# Nanobody design against FOG: TPR repeat from Nonlabens tegetincola

Target (possibly one domain of the protein): MHAQSLMRKGIYYDVISKTDSALQLYNQVLKIASVNKDTVSLAGAYNNIGLVKWNRTELEAAMQDFIQSSTLFKQLGNTYGLASAQNNIGLILYDLGRYDEALEYHKSSLKSRIERQDSYGIGASYSNIATAFSKLNQR

Starting nanobody, numbered sequentially along the chain: DVQLQESGGGLVQAGGSLRLSCAASGSITLFKLVGWWRQAPGKEREFVARIDAGGFIYLADSVKGRFTISIDSAENTLALQMNRLKPEDTAVYYCFARRGSEYWGQGTQVTVSS

This is the structural model for those sequences.
């Protein structure tokens, strides 16, 4: 409850480009959620921190935050969150030029999205897979 | 260099529904963030709804349970389904996208009469 309220405020600050304020709030979420063993809030906070770092072009750091988020979503059995984090990892691997690894993450994300009947996610995964294949074929 | 164009605004009675669409000139699935903001006359622009690249959806507390945000990647559009509209939802609604730079549409007027 308290952690989720701080999370929503952090999301607001990120969207208005006050990303230092957003990170400060997300770090407060990490502290509170860790003490309370609130794995849902931890996974969400790592995802949101990753988005801030990704936009700042801190690609390896952002990927580590998304990997942490994916681990936590897997522990929760939250296939929606897992697929989302895997998608973000794949997109960052693509930006790093690691197309084989990107493809692997996008295929894993697609599998979960099909099982959930997530039509938006399925479309996004197919597009991401096609884009990664295109780069591999250019090599 | 991305252009965003909103459509679907209009006049509706309280309790009614509207669906807004935002067409993007580039692939919408490549943006890190996409979403909707709104601005009522004399007020600051406020956050409405957001989807990140991974598909996480966040909604402002004032619209939670009434609005749904979605992306149709085949049509390359961002949508906002607005149900149980209130006069307080009256505003110009802006499509927003971020890919390093931030891009805004020109806005579409939504007017909810009591």
């Amino acid at each position: 409850m308290h952690a989720q309220s701080l999370m929503r405020k952090g999301i607001y600050y990120d969207v208005i480009s006050k990303t230092d304020s957003a990170l400060q709030l997300y770090n407060q979420v990490l502290k509170i959620a860790s003490v309370n063993k609130d794995t849902v809030s931890l996974a969400g906070a790592y995802n949101n921190i990753g988005l801030v770092k990704w936009n700042r072009t801190e690609l390896e750091a952002a990927m580590q935050d998304f990997i942490q988020s994916s681990t936590l979503f897997k522990q929760l059995g939250n296939t929606y969150g897992l697929a989302s984090a895997q998608n973000n990892i794949g997109l960052i691997l693509y930006d790093l030029g690691r197309y084989d690894e990107a493809l692997e993450y996008h295929k894993s994300s697609l599998k979960s999205r099909i099982e959930r009947q997530d039509s938006y996610g399925i479309g996004a995964s197919y597009s991401n897979i096609a884009t990664a294949f295109s780069k591999l074929n250019q090599r | 260099d991305v252009q965003l164009q909103e459509s679907g605004g209009g006049l509706v009675q309280a309790g009614g529904s509207l669906r807004l669409s935002c067409a993007a000139s580039g692939s919408i699935t490549l943006f890190k963030l996409v979403g909707w903001w709104r601005q009522a006359p004399g007020k600051e622009r406020e956050f409405v709804a957001r989807i990140d690249a991974g598909g996480f959806i966040y909604l402002a507390d004032s619209v939670k349970g009434r609005f749904t945000i979605s992306i149709d990647s085949a049509e390359n559009t961002l949508a906002l389904q607005m149900n149980r509209l209130k006069p307080e939802d009256t505003a110009v609604y802006y499509c927003f996208a971020r890919r390093g730079s931030e891009y805004w549409g020109q806005g579409t007027q939504v007017t909810v009469s009591s």

All structures and effects on binding described here come from computation, not experiment.

## 1. G54->A/F56->M

The CDR2 pair G54->A/F56->M is predicted to destabilize the complex severely, leaving no reliable binding mode. In the starting design, the G54 backbone hydrogen-bonds to the target's S84, N88 and R113, while F56 lies against its F73, Y80, G81 and S84. Even a methyl group may crowd such a close backbone approach, though losing the aromatic ring could also matter.

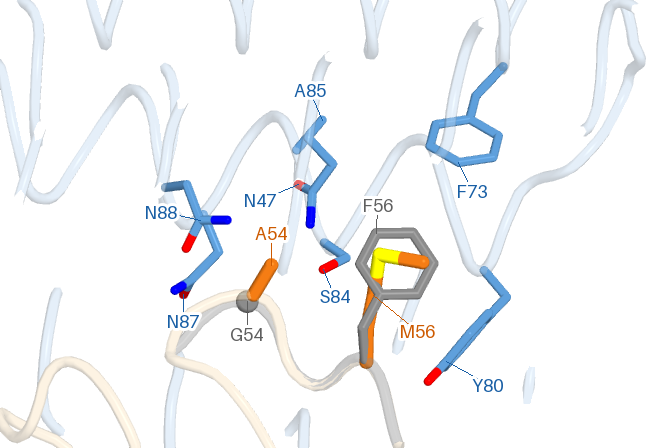
G54->A/F56->M overlaid on the earlier pose near target Y80, S84 and N88, with old side chains gray, new ones orange and target residues blue. Throughout, dashed lines are the polar contacts of just the one model drawn; the discussion ignores those that don't recur across predictions.

## 2. G54->Y/E102->L

With G54->Y/E102->L, predicted affinity falls sharply and the nanobody cannot be placed with confidence. Tyrosine adds a large ring where the backbone meets the target's helices. In CDR3, leucine cannot reproduce the side-chain hydrogen bonding available to E102, which bonds to target S17.

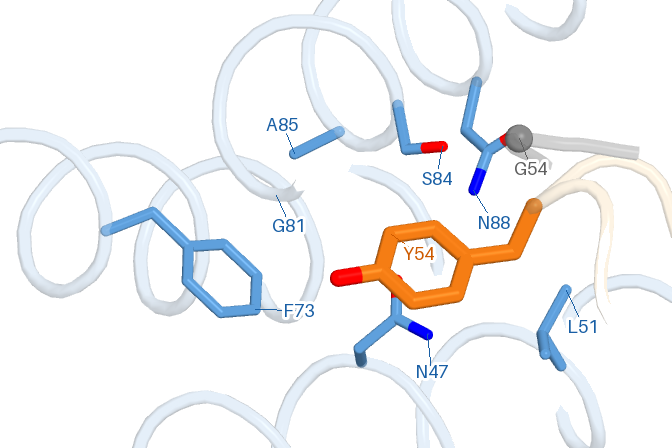
G54->Y with target N47, L51, S84 and N88.

## 3. G55->D/F56->Y

G55->D/F56->Y is predicted to be harmless, ranking about level with the starting design, which remains the working design. Y56 keeps the phenylalanine's packing partners. D55 retains the backbone hydrogen bond to target Y80, packs against Y120 and forms a salt bridge with R113. It also sits near the target's negatively charged D118, which may cancel the gain.

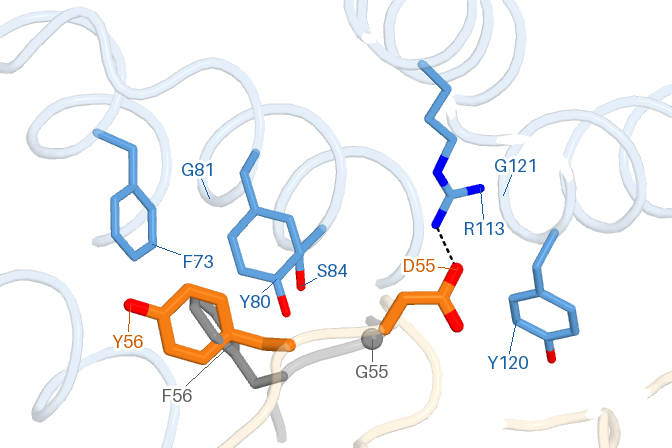
G55->D/F56->Y with target F73, Y80, R113 and Y120.

## 4. G54->N/G55->S

This variant, G54->N/G55->S, scores far below the working design and yields no dependable pose. Both glycines bind through their backbones, G54 to target S84, N88 and R113, and G55 to target Y80. Since position 55 has already accepted aspartate, position 54 is the likelier source of trouble.

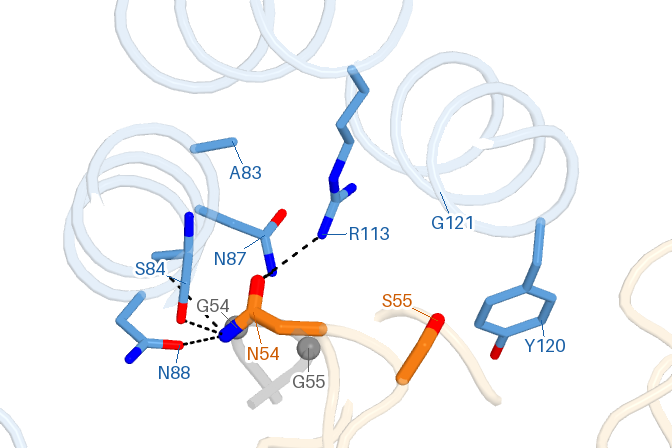
G54->N/G55->S with target S84, N87, N88 and R113.

## 5. G54->N/F56->L

Predicted affinity drops steeply for G54->N/F56->L, again without a trustworthy model of the complex. Leucine is hydrophobic but lacks the flat face that F56 presents to target F73 and Y80. The asparagine shared with the previous variant adds to the suspicion that position 54 has little room.

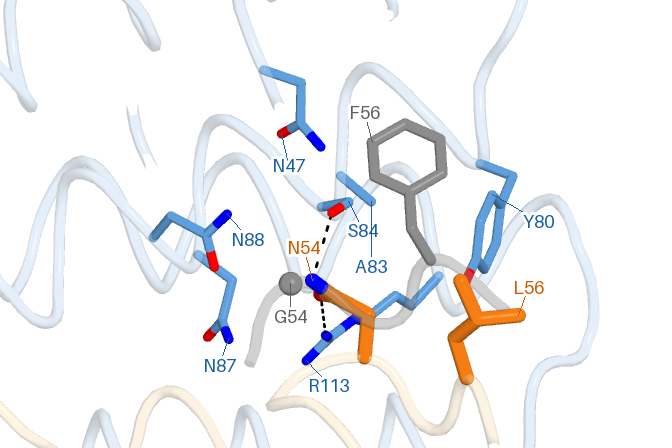
G54->N/F56->L with target N47, Y80, S84 and N88.

## 6. R50->K/G54->S

R50->K/G54->S is predicted to be very harmful, and its placement on the target is uncertain. In CDR2, R50 packs against target I11 and hydrogen-bonds to N48. Lysine keeps the charge but has less reach and fewer hydrogen-bonding options. Serine may be too large for position 54, although the two effects cannot be separated.

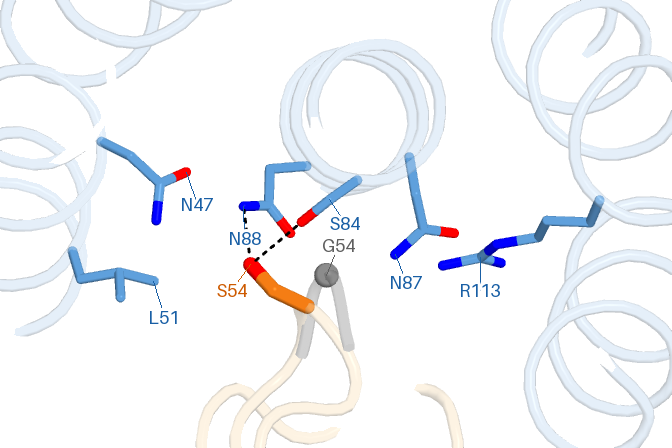
G54->S with target S84, N87, N88 and R113.

## 7. K32->H/E102->T

K32->H/E102->T is predicted to stabilize the complex and becomes the working design. In CDR1, K32 packed on target W54 and hydrogen-bonded to its backbone. H32 keeps the packing, and its flat ring plausibly suits the tryptophan. T102 trades the glutamate's bond to target S17 for one to the V15 backbone.

The binder's R98 now bonds to S17, and its F56 backbone to target S84, while D61 stops packing on target R8. Either substitution could account for the improvement.

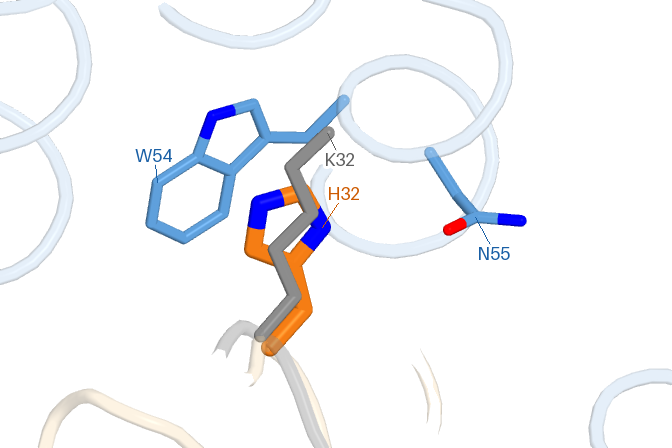
K32->H with target W54 and N55.

## 8. G100->Y/S101->G

Predicted affinity rises greatly with G100->Y/S101->G, and both CDR3 substitutions are carried forward. G100 offered only a backbone hydrogen bond to target N55. Y100 preserves it, packs against target W54, N55, T57, L59 and D95, and hydrogen-bonds to W54 and D95. A ring with a polar tip appears well matched to this partly hydrophobic, partly polar patch.

S101 had no lasting contact, whereas G101 bonds to target N55 through its backbone, perhaps helped by glycine's flexibility. In CDR1, T29 gains packing on target A124 and hydrogen bonds to S127 and N128. The binder's R50 and F56 give up some contacts.

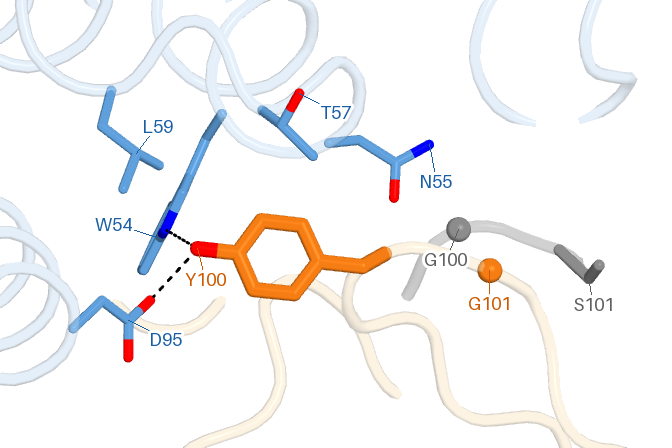
G100->Y/S101->G with target W54, N55, T57, L59 and D95.

## 9. T29->I/Y58->R

T29->I/Y58->R ranks much lower than the working design. Isoleucine lacks the hydroxyl suited to target S127 and N128, and only grazes Y120 and S127. In CDR2, Y58 packed on target R8 and I11, but R58 keeps just I11, possibly because its positive charge is unwelcome near R8. Hydrogen bonds from binder H32 to target W54 and from binder D52 to target N47 also disappear.

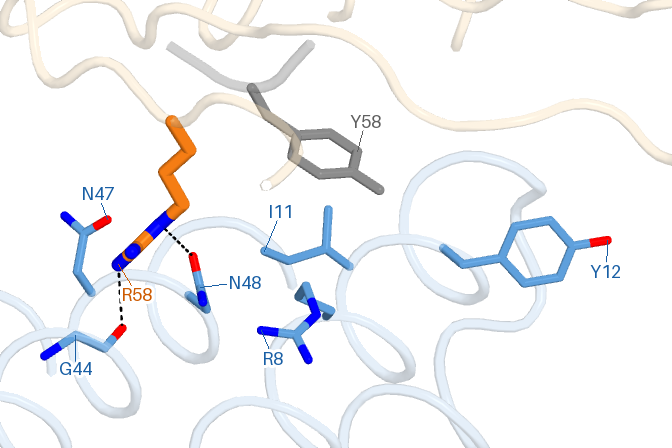
Y58->R with target R8, I11 and Y12.

## 10. D52->S/G54->F

The CDR2 combination D52->S/G54->F is predicted to destabilize the complex badly, with no credible pose. D52 hydrogen-bonds to target N47 and packs on L51, contacts the shorter serine may not reach. Phenylalanine probably obstructs the close approach that G54 makes to target S84, N88 and R113.

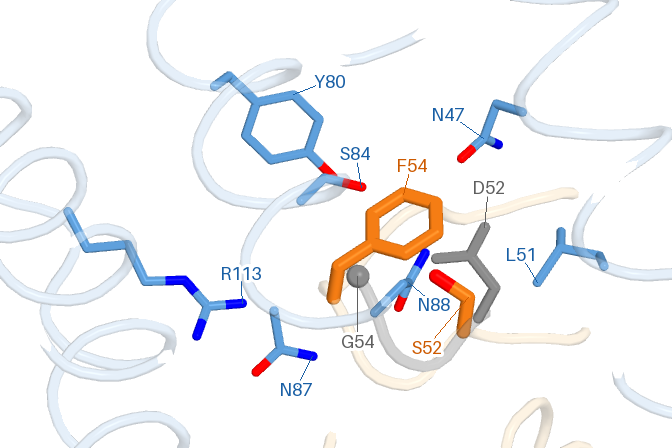
D52->S/G54->F with target N47, L51, S84 and N88.

## 11. L59->F/Y100->D

A large fall in predicted affinity follows L59->F/Y100->D. The binder's L59 had a backbone hydrogen bond to target R8, while F59 makes no persistent contact. D100 merely brushes target N55, abandoning the patch that the tyrosine covered, and its negative charge is probably a poor neighbor for target D95. Binder T29 also loses its hold on target A124, S127 and N128.

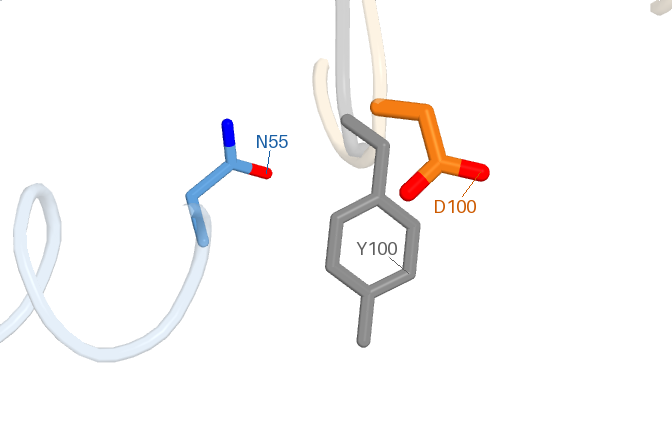
Y100->D beside target N55, with the earlier binder overlaid on the new pose.

## 12. G54->N/Y58->E

G54->N/Y58->E scores far below the working design. This time the asparagine can be modelled in place: it packs on target S84, hydrogen-bonds to N87, N88 and R113, and bonds through its backbone to Y80. However, binder D52 loses target N47 and L51, and binder A53 loses target W54, suggesting that the loop shifts to make room. E58 exchanges the tyrosine's packing on target R8 and I11 for V15, which may add to the cost.

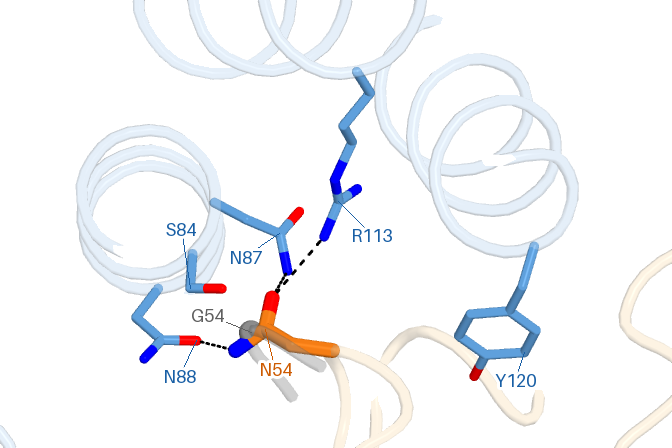
G54->N with target S84, N87, N88 and R113.

## 13. F56->H/Y58->F

F56->H/Y58->F is predicted to be helpful, and the pair joins the working design. H56 gives up packing on target N47 and F73 but stays against Y80 and S84, adding a hydrogen bond to S84 that a phenylalanine side chain cannot make. F58 keeps target R8 and I11 and adds Y12, so a ring without a hydroxyl may settle better on this helix.

In CDR1, L30 gains packing on target Y94 and T131, and H32 bonds to target N55. The bonds from binder D52 to target N47 and binder G101 to target N55 are lost. The gain cannot be assigned to one substitution.

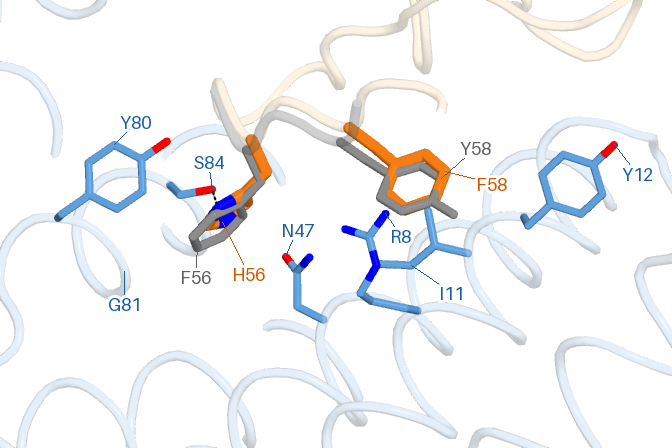
F56->H/Y58->F with target R8, I11, Y12, Y80 and S84.

## 14. G55->A/F58->I

G55->A/F58->I is predicted to be strongly harmful. A55 keeps the backbone bond to target Y80 and adds packing on Y120, much as aspartate did. I58 reaches only target I11, losing R8 and Y12, so the missing ring is the more probable cause. Binder H32 also loses contact with target N55, and H56 no longer packs on target Y80.

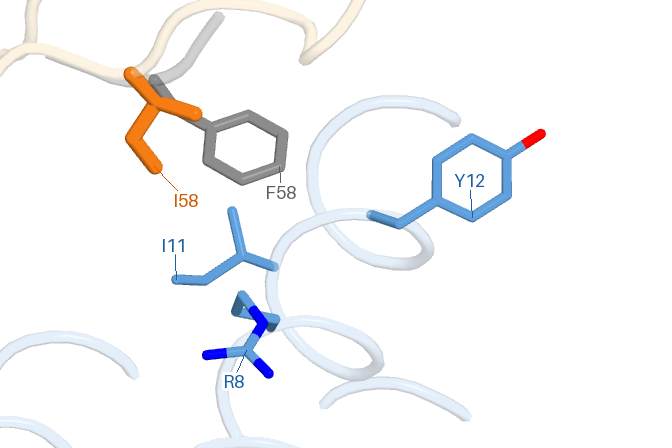
F58->I with target R8, I11 and Y12.

## 15. D52->Y/R99->Q

For D52->Y/R99->Q, predicted affinity falls a long way and no convincing pose emerges. Tyrosine may be too bulky where D52 rests against target L51. In CDR3, neutral glutamine cannot maintain the salt bridge between R99 and target D95.

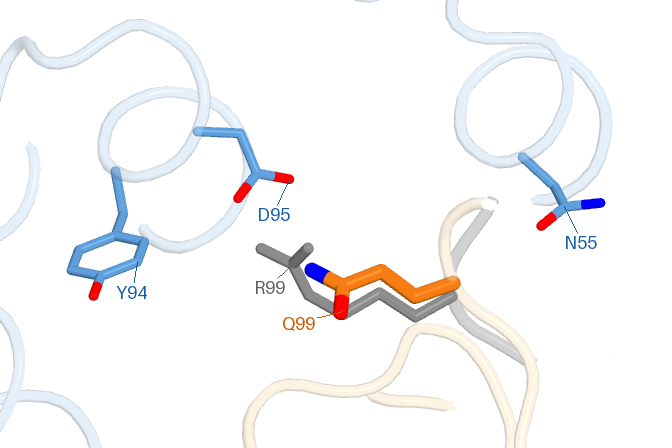
R99->Q overlaid on the earlier pose, with target N55, Y94 and D95.

## 16. S27->T/F58->Y

S27->T/F58->Y ranks lower than the working design. Serine and threonine at CDR1 position 27 both make only glancing contact with target S127 and T131. Restoring the hydroxyl at position 58 leaves packing on target I11 but removes it from R8 and Y12, making this the likelier source of the decline.

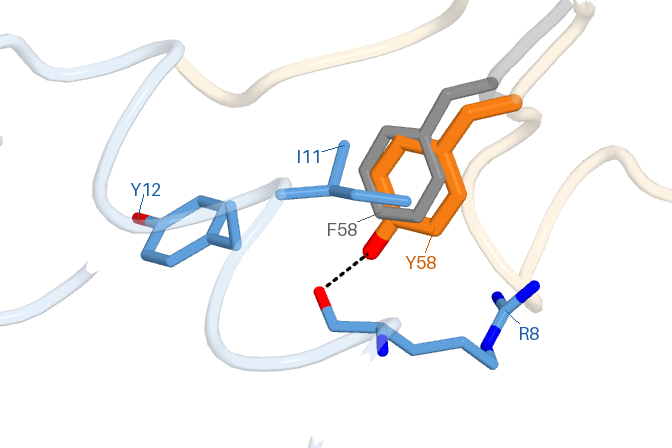
F58->Y with target R8, I11 and Y12.

## 17. H32->K/F58->Y

The double reversion H32->K/F58->Y scores far below the working design and has no reliable pose. It removes the histidine that packs on and hydrogen-bonds to target W54 and N55. The previous variant also carried Y58 and fared less badly, which suggests that H32 matters. The contacts do not explain why two residues that allowed a pose in the starting design fail to here.

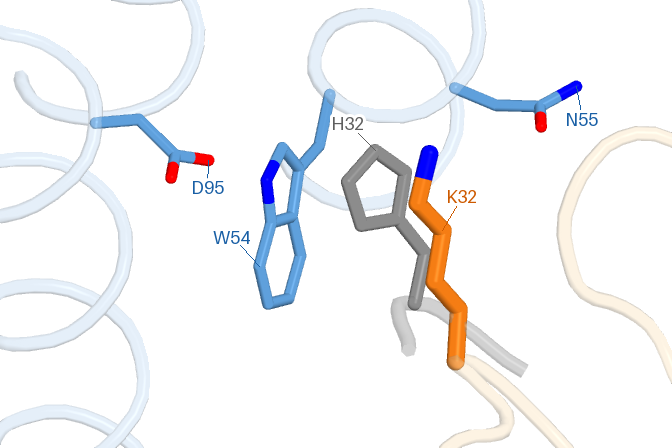
H32->K with target W54, N55 and D95.

## Final design

Variant 13 is the best overall, with a confidently modelled interface and a predicted affinity far above the starting design's. It carries K32->H/F56->H/Y58->F/G100->Y/S101->G/E102->T.

Final sequence: DVQLQESGGGLVQAGGSLRLSCAASGSITLFHLVGWWRQAPGKEREFVARIDAGGHIFLADSVKGRFTISIDSAENTLALQMNRLKPEDTAVYYCFARRYGTYWGQGTQVTVSS

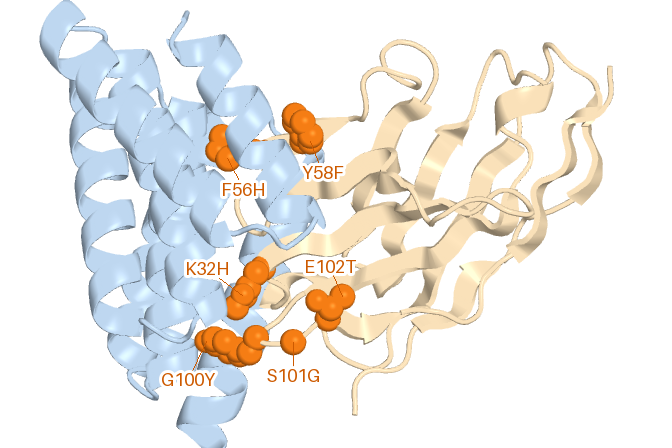
The final complex, with the target pale blue, the binder pale orange and side chains that differ from the start shown as orange spheres.

## What this target wants from a binder

The predictions favor glycine at binder position 54, with its backbone against target S84, N88 and R113. Every variant replacing it ranks far lower, although each also carries a second substitution. Position 55 can accept aspartate.

Rings are favored on either side of this turn: histidine at 56 for target Y80 and S84, and phenylalanine at 58 for target R8, I11 and Y12. Around target W54 and N55, the preferred binder residues are H32 and Y100, with the tyrosine also reaching target T57, L59 and D95. It arrives together with G101 in the largest predicted gain.

Polar support comes from binder T29, bonded to target S127 and N128, and from salt bridges linking binder R98, R99 and D61 to target D14, D95 and R8, respectively.

On the evidence of these paired substitutions, the predictions argue against any side chain at 54, a non-aromatic residue at 58, aspartate at 100 and a return to lysine at 32. They also favor leaving T29, D52 and R99 in place.